Substitutions in a helical minibinder against a LURP-one-related protein

The target is a LURP-one-related family protein from Bacillota, possibly a single domain of it: MKYLMKQKFFSFKQDFYIKNAHGQEAYFVDAEFFTIGFKCKLYDMQNHLKYAIREKLFTLLSDYYIYDANGEEYAIVNQKFTFFKLKINVSSRIGNVSVEGDFFDWNYSIYVNNQLAAVVSRELFTFTDTYTVDVTHEDEAFILSLVCIIDNIIDKRRNNN

The starting design, a minibinder of 72 residues, is: SRERRKAELVELIDKLKSEIYGVQDKISAVAEKLKEDPDNEAAKREMAYLLGILAQLYAQFQAAAAEYERLN

Predicted complex (target, then binder):
């Protein structure tokens, strides 16, 4: 299913909705801004917690932890700076997850166990700085949680450029 | 107080990480220049300078993180 998101939304320090391609609210992102590191929770529209995200600030390149609705560790997003390039690694309960493409320009793909799970693309004619997330994986909330983390990583780096 | 210092360290750590990210991005850009023109002497000197800055920022981050851990 295709979703619409605003670039660097977390820099506005407020909660937001992830909308589908018809403009309908599909998920709610409850962000907490006065914490040590990035912290947010993703809810469905029936107010069911899907995933909680927590940044570990005290690693040189932050790790991001994704917890399921029961509070159990579901995935970890790591950043590495190797061969003069930033790389994102994801380890998860469901297997191998990879992010490929130019995530700094909102043009990338997510793969789960070598199968396409999502395509993130920037709209060329957007006035509103929006991007689309076309999710093909069954657990759409997990994929959208990863996109929220990647957006936070971009936000922290784009403020220095 | 201990709590005031911890808050200062969180802000310092966040600032240091922001600076580290910026230097890493510059290093990536200079690395691309050197890939296309390996004999670019100005780019070689810029890379050496940026790597030195990055090492200093890494050391400051490690010191701040260690101090926070001692107070925690």
């Amino acid at each position: 299913m295709k979703y619409l998101m605003k670039q660097k939304f977390f820099s506005f320090k407020q909660d937001f909705y992830i909308k589908n391609a018809h403009g309908q609210e599909a998920y709610f992102v409850d962000a907490e801004f006065f914490t040590i590191g990035f912290k947010c929770k993703l809810y469905d529209m029936q107010n069911h917690l899907k995933y909680a995200i927590r940044e570990k600030l005290f690693t040189l390149l932050s790790d991001y932890y994704i917890y399921d609705a029961n509070g159990e560790e579901y995935a970890i997003v790591n950043q590495k700076f190797t061969f003069f390039k930033l790389k994102i690694n994801v380890s998860s309960r469901i297997g191998n997850v990879s992010v490929e493409g130019d995530f700094f320009d909102w043009n990338y793909s997510i793969y789960v166990n070598n199968q396409l799970a999502a395509v993130v693309s920037r709209e060329l004619f957007t006035f509103t700085d929006t991007y689309t997330v076309d999710v093909t994986h069954e657990d759409e909330a997990f994929i959208l949680s990863l996109v929220c983390i990647i957006d936070n990583i971009i936000d922290k780096r784009r403020n220095n450029n | 107080s201990r709590e005031r210092r911890k808050a200062e360290l969180v802000e310092l750590i966040d600032k240091l990480k922001s600076e580290i990210y910026g230097v890493q991005d510059k290093i990536s850009a200079v690395a691309e220049k050197l890939k296309e023109d390996p004999d670019n002497e100005a780019a070689k000197r810029e890379m050496a300078y940026l790597l030195g800055i990055l090492a200093q920022l890494y050391a400051q981050f490690q010191a701040a993180a260690a101090e926070y851990e001692r107070l925690n």

The site comprises a largely hydrophobic target loop from Lys56 to Ser62, the nonpolar residues Ile36, Phe81 and Phe84, and a helix bearing Lys156 and Arg157. The binder meets it with two helices. All structures and binding outcomes described here are computed predictions, not measurements. Each variant is compared with the baseline, the best design up to that point.

With p.Tyr21His, the modelled interaction gets weaker. In the starting design, Tyr21 on the binder's first helix lies against target Leu61, Lys156 and Arg157. The variant cannot be placed reliably, but the smaller, more polar histidine ring probably covers less of the leucine and of the two basic residues' aliphatic stems.

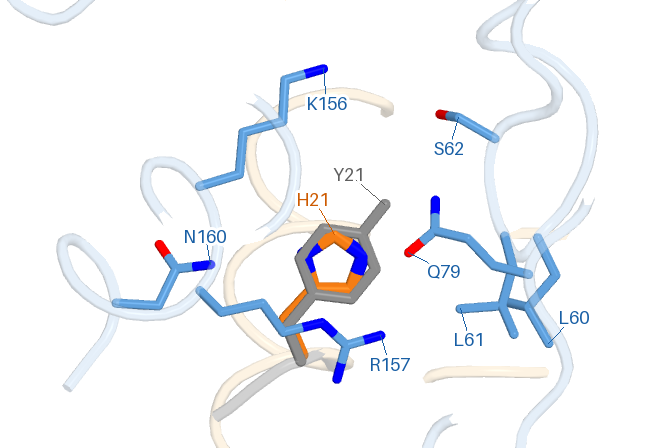
Close-up of p.Tyr21His, with the old side chain gray, the new one orange, and target residues including Leu61, Lys156 and Arg157 blue. These views use one predicted model apiece and draw its polar contacts as dashes; the description keeps to bonds found in a majority of the models.

The variant p.Ala31Ile is inferior by the score. Ala31, farther along the first helix, touches target Phe84, whereas the position of the isoleucine variant is uncertain. A methyl group may be about all that fits so close to the aromatic ring.

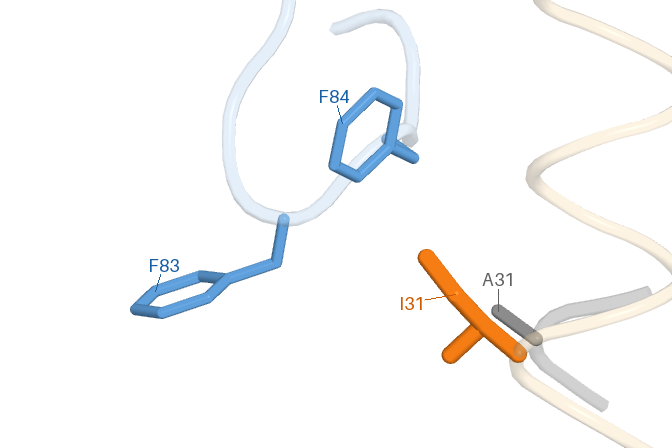
The p.Ala31Ile substitution beside target Phe83 and Phe84.

A binder carrying p.Lys17Leu is predicted to bind more weakly. Lys17 hydrogen-bonds to the backbone of target Leu57 and Thr59 and to Ser62, while also resting on Leu57. A leucine side chain cannot form these bonds, which may be why the model finds no dependable arrangement for the complex.

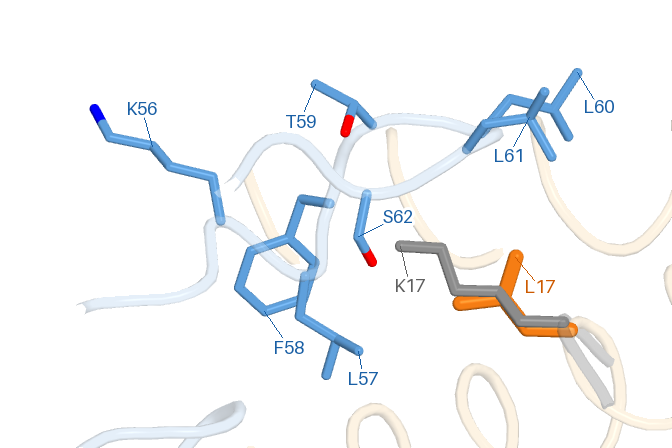
The p.Lys17Leu variant overlaid on the baseline pose, with target Leu57, Thr59 and Ser62.

On the second helix, p.Tyr58Leu weakens the modelled interaction. The binder's Tyr58 sits against target Leu60, and the variant yields no trustworthy contacts for comparison. Leucine is still hydrophobic, so the reach or flat face of the ring is likely to be what is missed.

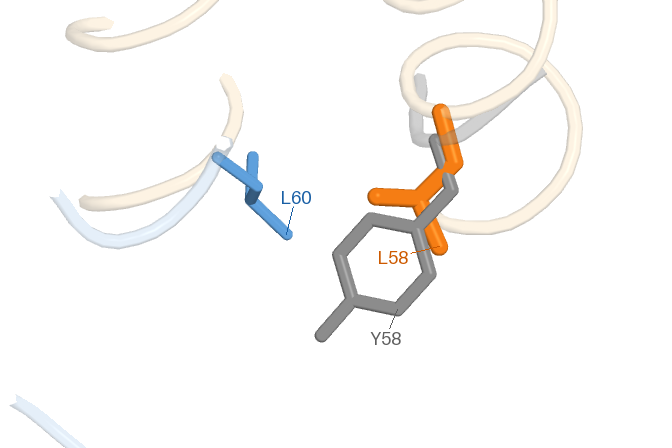
The p.Tyr58Leu substitution next to target Leu60.

The variant p.Ala64Ile is predicted to bind more tightly and becomes the baseline. Neither residue at this second-helix position makes lasting contact with the target. Elsewhere, binder Asp14 comes to rest on target Leu57, and binder Asp25 loses its salt bridge to target Arg157. The contacts do not directly explain the gain, although the larger side chain might adjust how the helices sit together.

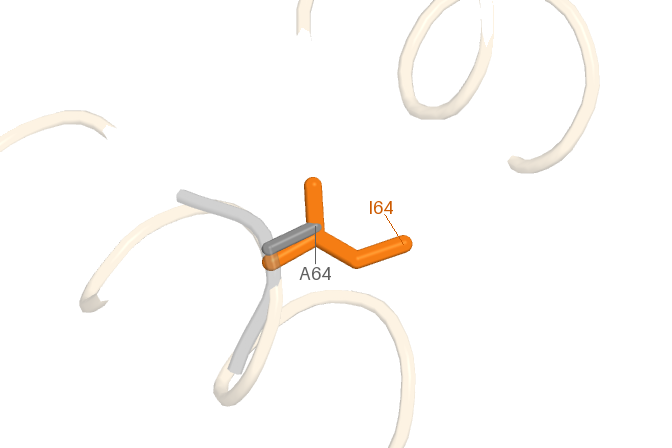
The p.Ala64Ile substitution, with no target residue near enough to draw.

With p.Gln24Tyr, the modelled interaction gets much weaker. Gln24 on the first helix both lies against target Phe81 and hydrogen-bonds to target Arg157. No reliable binding mode emerges with tyrosine, whose rigid ring is plausibly too bulky to serve these two neighbours as the flexible amide side chain does.

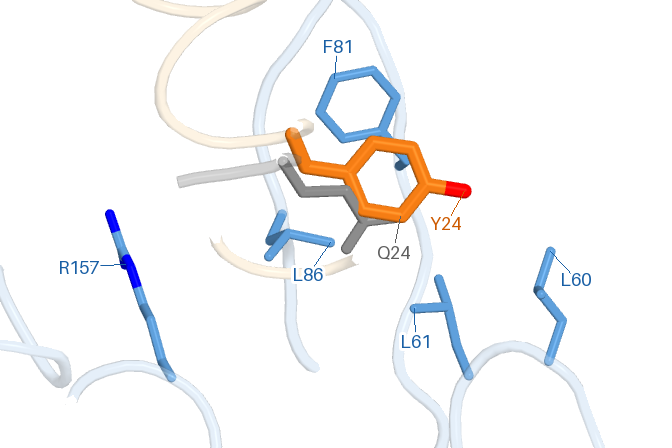
The p.Gln24Tyr substitution among target Leu60, Leu61, Phe81, Leu86 and Arg157.

Introducing p.Val10Tyr gives a design that is inferior by the score. In the baseline, Val10 on the first helix touches target Ile36 and Phe58. Tyrosine keeps both and also reaches Leu57, but binder Asp14 loses its own contact with that leucine. The ring may displace its surroundings, so a wider reach need not mean a better fit.

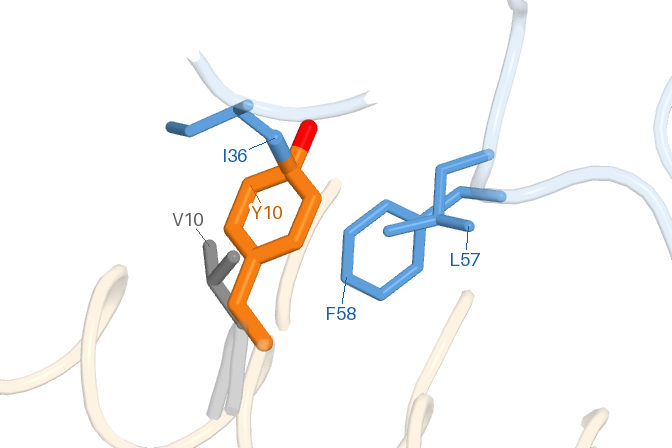
The p.Val10Tyr substitution with target Ile36, Leu57 and Phe58.

The variant p.Tyr68Leu is predicted to bind far more weakly. Tyr68, near the end of the second helix, meets target Phe58, and with leucine the binder's placement becomes uncertain. A shorter aliphatic side chain seems a poor replacement in this pairing of aromatic rings.

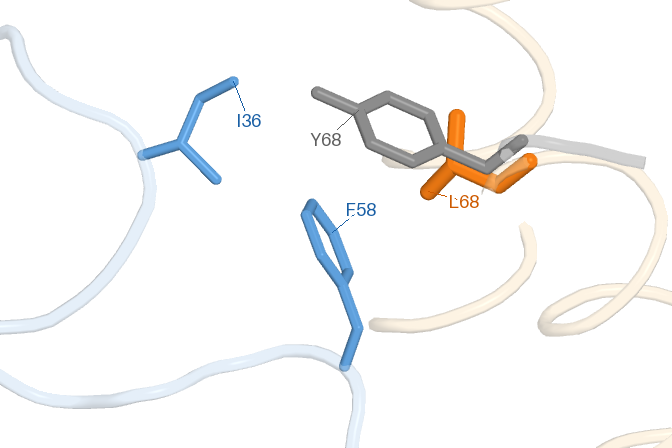
The p.Tyr68Leu substitution near target Ile36 and Phe58.

Substitution p.Leu54Lys greatly weakens the modelled interaction. Leu54 on the second helix makes a nonpolar contact with target Phe81 in the baseline. The variant's geometry is too doubtful to interpret, but a long, charged side chain presumably matches neither the shape nor the chemistry of this spot.

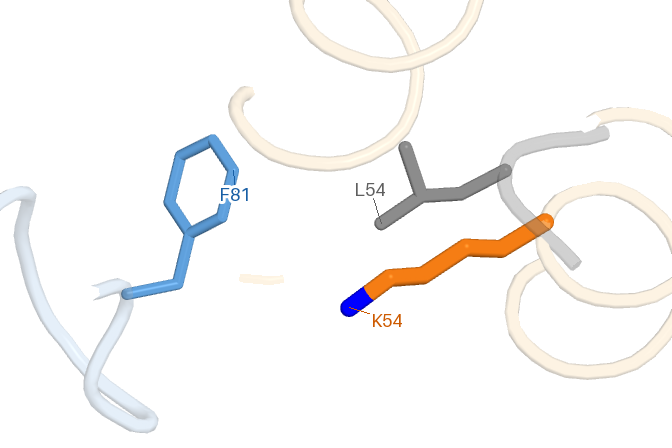
The p.Leu54Lys substitution beside target Phe81.

The variant p.Ile13Val is superior by the score and is carried forward with p.Ala64Ile. On the first helix, valine touches target Leu57 and Phe58 just as isoleucine does, so the contacts offer no clear explanation. Trimming one carbon may let the helix settle more comfortably against the loop.

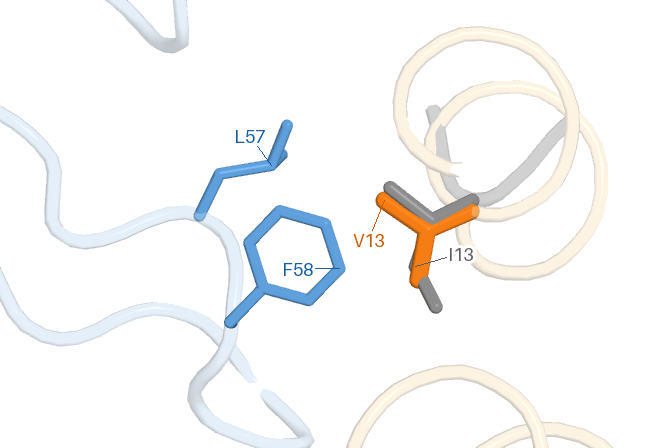
The p.Ile13Val substitution with target Leu57 and Phe58.

With p.Asp14Leu, the modelled interaction gets stronger, and this substitution also joins the baseline. Both side chains lie against target Leu57, but leucine offers it a hydrocarbon surface in place of a carboxylate that is costly to shield from water. That better match probably outweighs the loss of a contact between binder Lys17 and target Leu60.

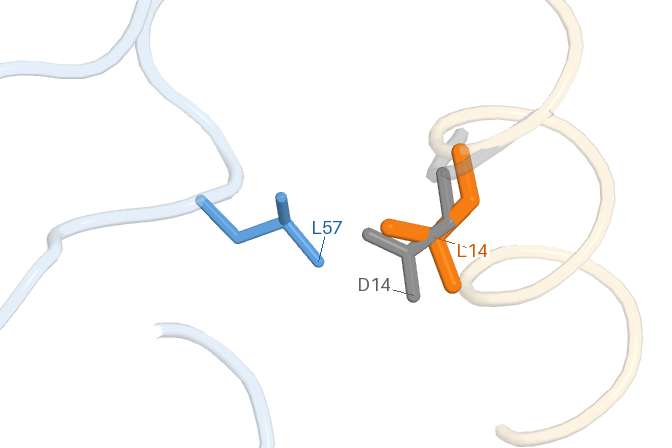
The p.Asp14Leu substitution next to target Leu57.

A binder carrying p.Val10Arg is predicted to bind more weakly. Arginine touches the same target residues as valine, Ile36 and Phe58. The difference therefore seems to lie in the quality of the fit, with a long, flexible, charged side chain suiting this hydrophobic patch less well than a compact one.

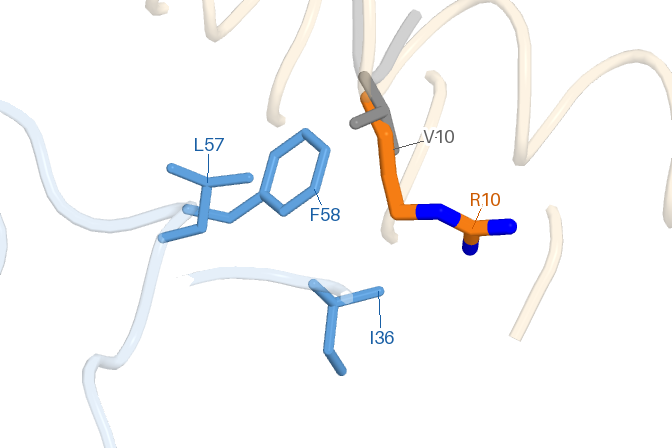
The p.Val10Arg substitution near target Ile36, Leu57 and Phe58.

Substitution p.Tyr68Phe leaves the modelled interaction essentially unchanged, and the baseline keeps tyrosine. Phenylalanine preserves the contact with target Phe58, while binder Tyr21 gains a hydrogen bond to the backbone of target Leu61. Set beside p.Tyr68Leu, this suggests that the aromatic ring matters at position 68 and the hydroxyl is dispensable.

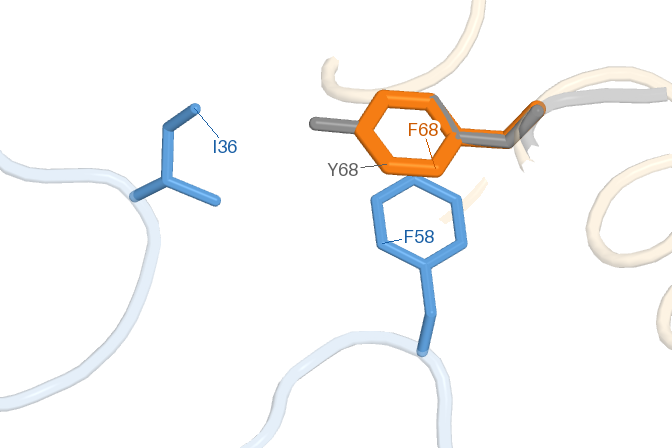
The p.Tyr68Phe substitution with target Ile36 and Phe58.

The variant p.Phe61Tyr is far inferior by the score. Phe61 on the second helix nestles against target Phe58, Thr59 and Leu60, and adding a hydroxyl leaves the model without a convincing complex. Unlike position 68, this site may offer the hydroxyl neither room nor a hydrogen-bonding partner.

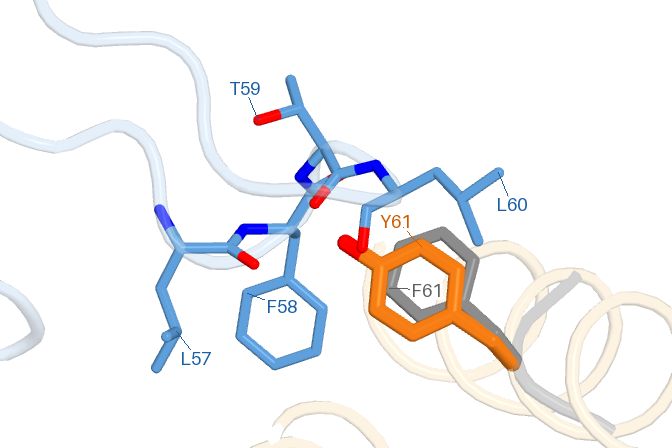
The p.Phe61Tyr variant overlaid on the baseline pose, with target Leu57 to Leu60.

At the same position, p.Phe61Lys makes the modelled interaction much weaker. Lysine replaces the broad ring that covers target Phe58, Thr59 and Leu60 with a narrow, charged chain, and its own contacts cannot be assigned with confidence. Both replacements point to a need for a wholly nonpolar side chain of the right shape.

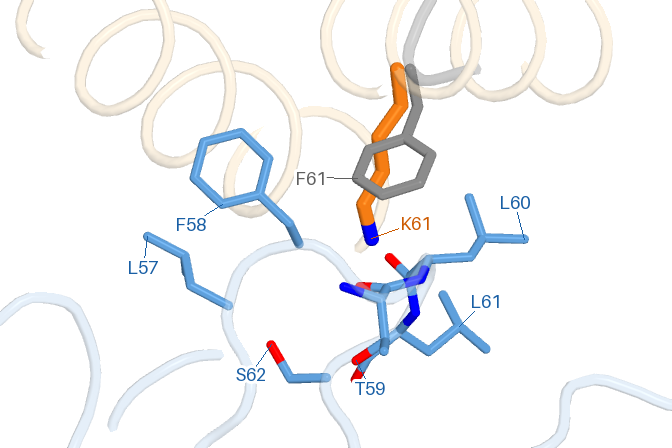
The p.Phe61Lys variant overlaid on the baseline pose, with target Leu57 to Ser62.

With p.Glu11Tyr, predicted binding is about the same, and the substitution is not retained. Neither glutamate nor tyrosine consistently reaches the target from this first-helix position, which probably explains the tolerance. The hydrogen bond from binder Tyr21 to the backbone of target Leu61 appears here too, again without evident benefit.

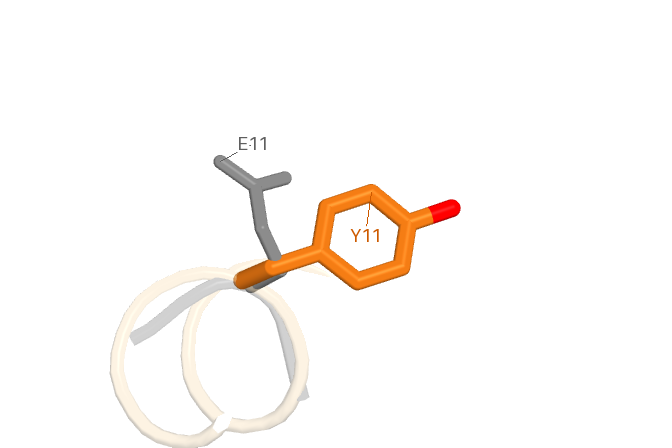
The p.Glu11Tyr substitution, with no target residue within drawing distance.

The variant p.Leu54Phe is predicted to bind far more weakly. Whereas leucine rests on target Phe81, phenylalanine only grazes Leu60. Binder Leu51 also loses its contact with target Phe84, although binder Lys17 regains one with Leu60. Together with p.Leu54Lys, this implies that the size and shape of leucine matter, and that hydrophobicity alone is not enough.

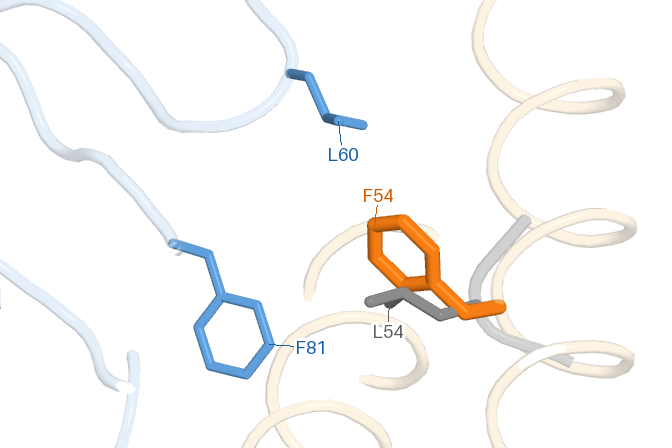
The p.Leu54Phe substitution with target Leu60 and Phe81.

Substitution p.Val10Leu is markedly inferior by the score. Leucine keeps valine's contact with target Ile36 but loses the one with Phe58. Tyrosine and arginine both retain Phe58 and cost less, so this loss may account for the larger penalty. All three results suggest that small, beta-branched valine fits here better than longer side chains.

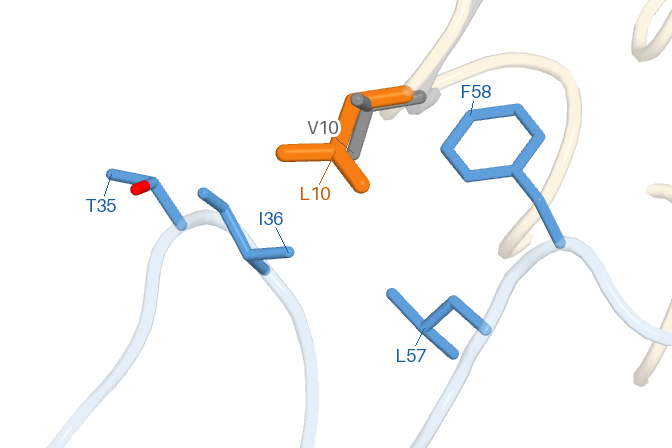
The p.Val10Leu substitution among target Thr35, Ile36, Leu57 and Phe58.

The best design overall is p.Ile13Val + p.Asp14Leu + p.Ala64Ile. It is predicted to bind far more tightly than the starting design, and its interface is modelled with confidence. Its sequence is: SRERRKAELVELVLKLKSEIYGVQDKISAVAEKLKEDPDNEAAKREMAYLLGILAQLYAQFQAIAAEYERLN

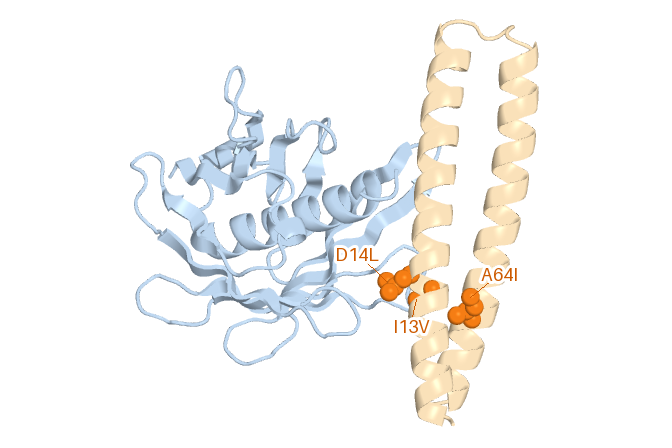
The whole final complex, with the target pale blue, the binder pale orange, and side chains that differ from the start as orange spheres.

For this target, the predictions favor closely fitted nonpolar side chains around the loop residues Leu57 to Leu60. The binder's first helix supplies compact valines at positions 10 and 13 and a leucine at 14. The second supplies aromatic rings, with tyrosine at 58, phenylalanine at 61 and either one at 68. Target Phe81 and Phe84 form another hydrophobic patch, where binder Leu54 and the small Ala31 are preferred to the replacements tried. Binder Ile27, Ser28, Met47 and Leu51 also contact that patch but are untested. Away from direct contact, isoleucine is favored over alanine at position 64.

The predictions also favor keeping the binder's Lys17 for its hydrogen bonds to the target loop, Gln24 for its link between target Phe81 and Arg157, and Tyr21 as a broad ring against target Lys156 and Arg157. They disfavor charge at binder positions 10, 14, 54 and 61, added bulk at 10, 24, 31 and 54, leucine in place of the rings at 58 and 68, and even a single added hydroxyl on Phe61.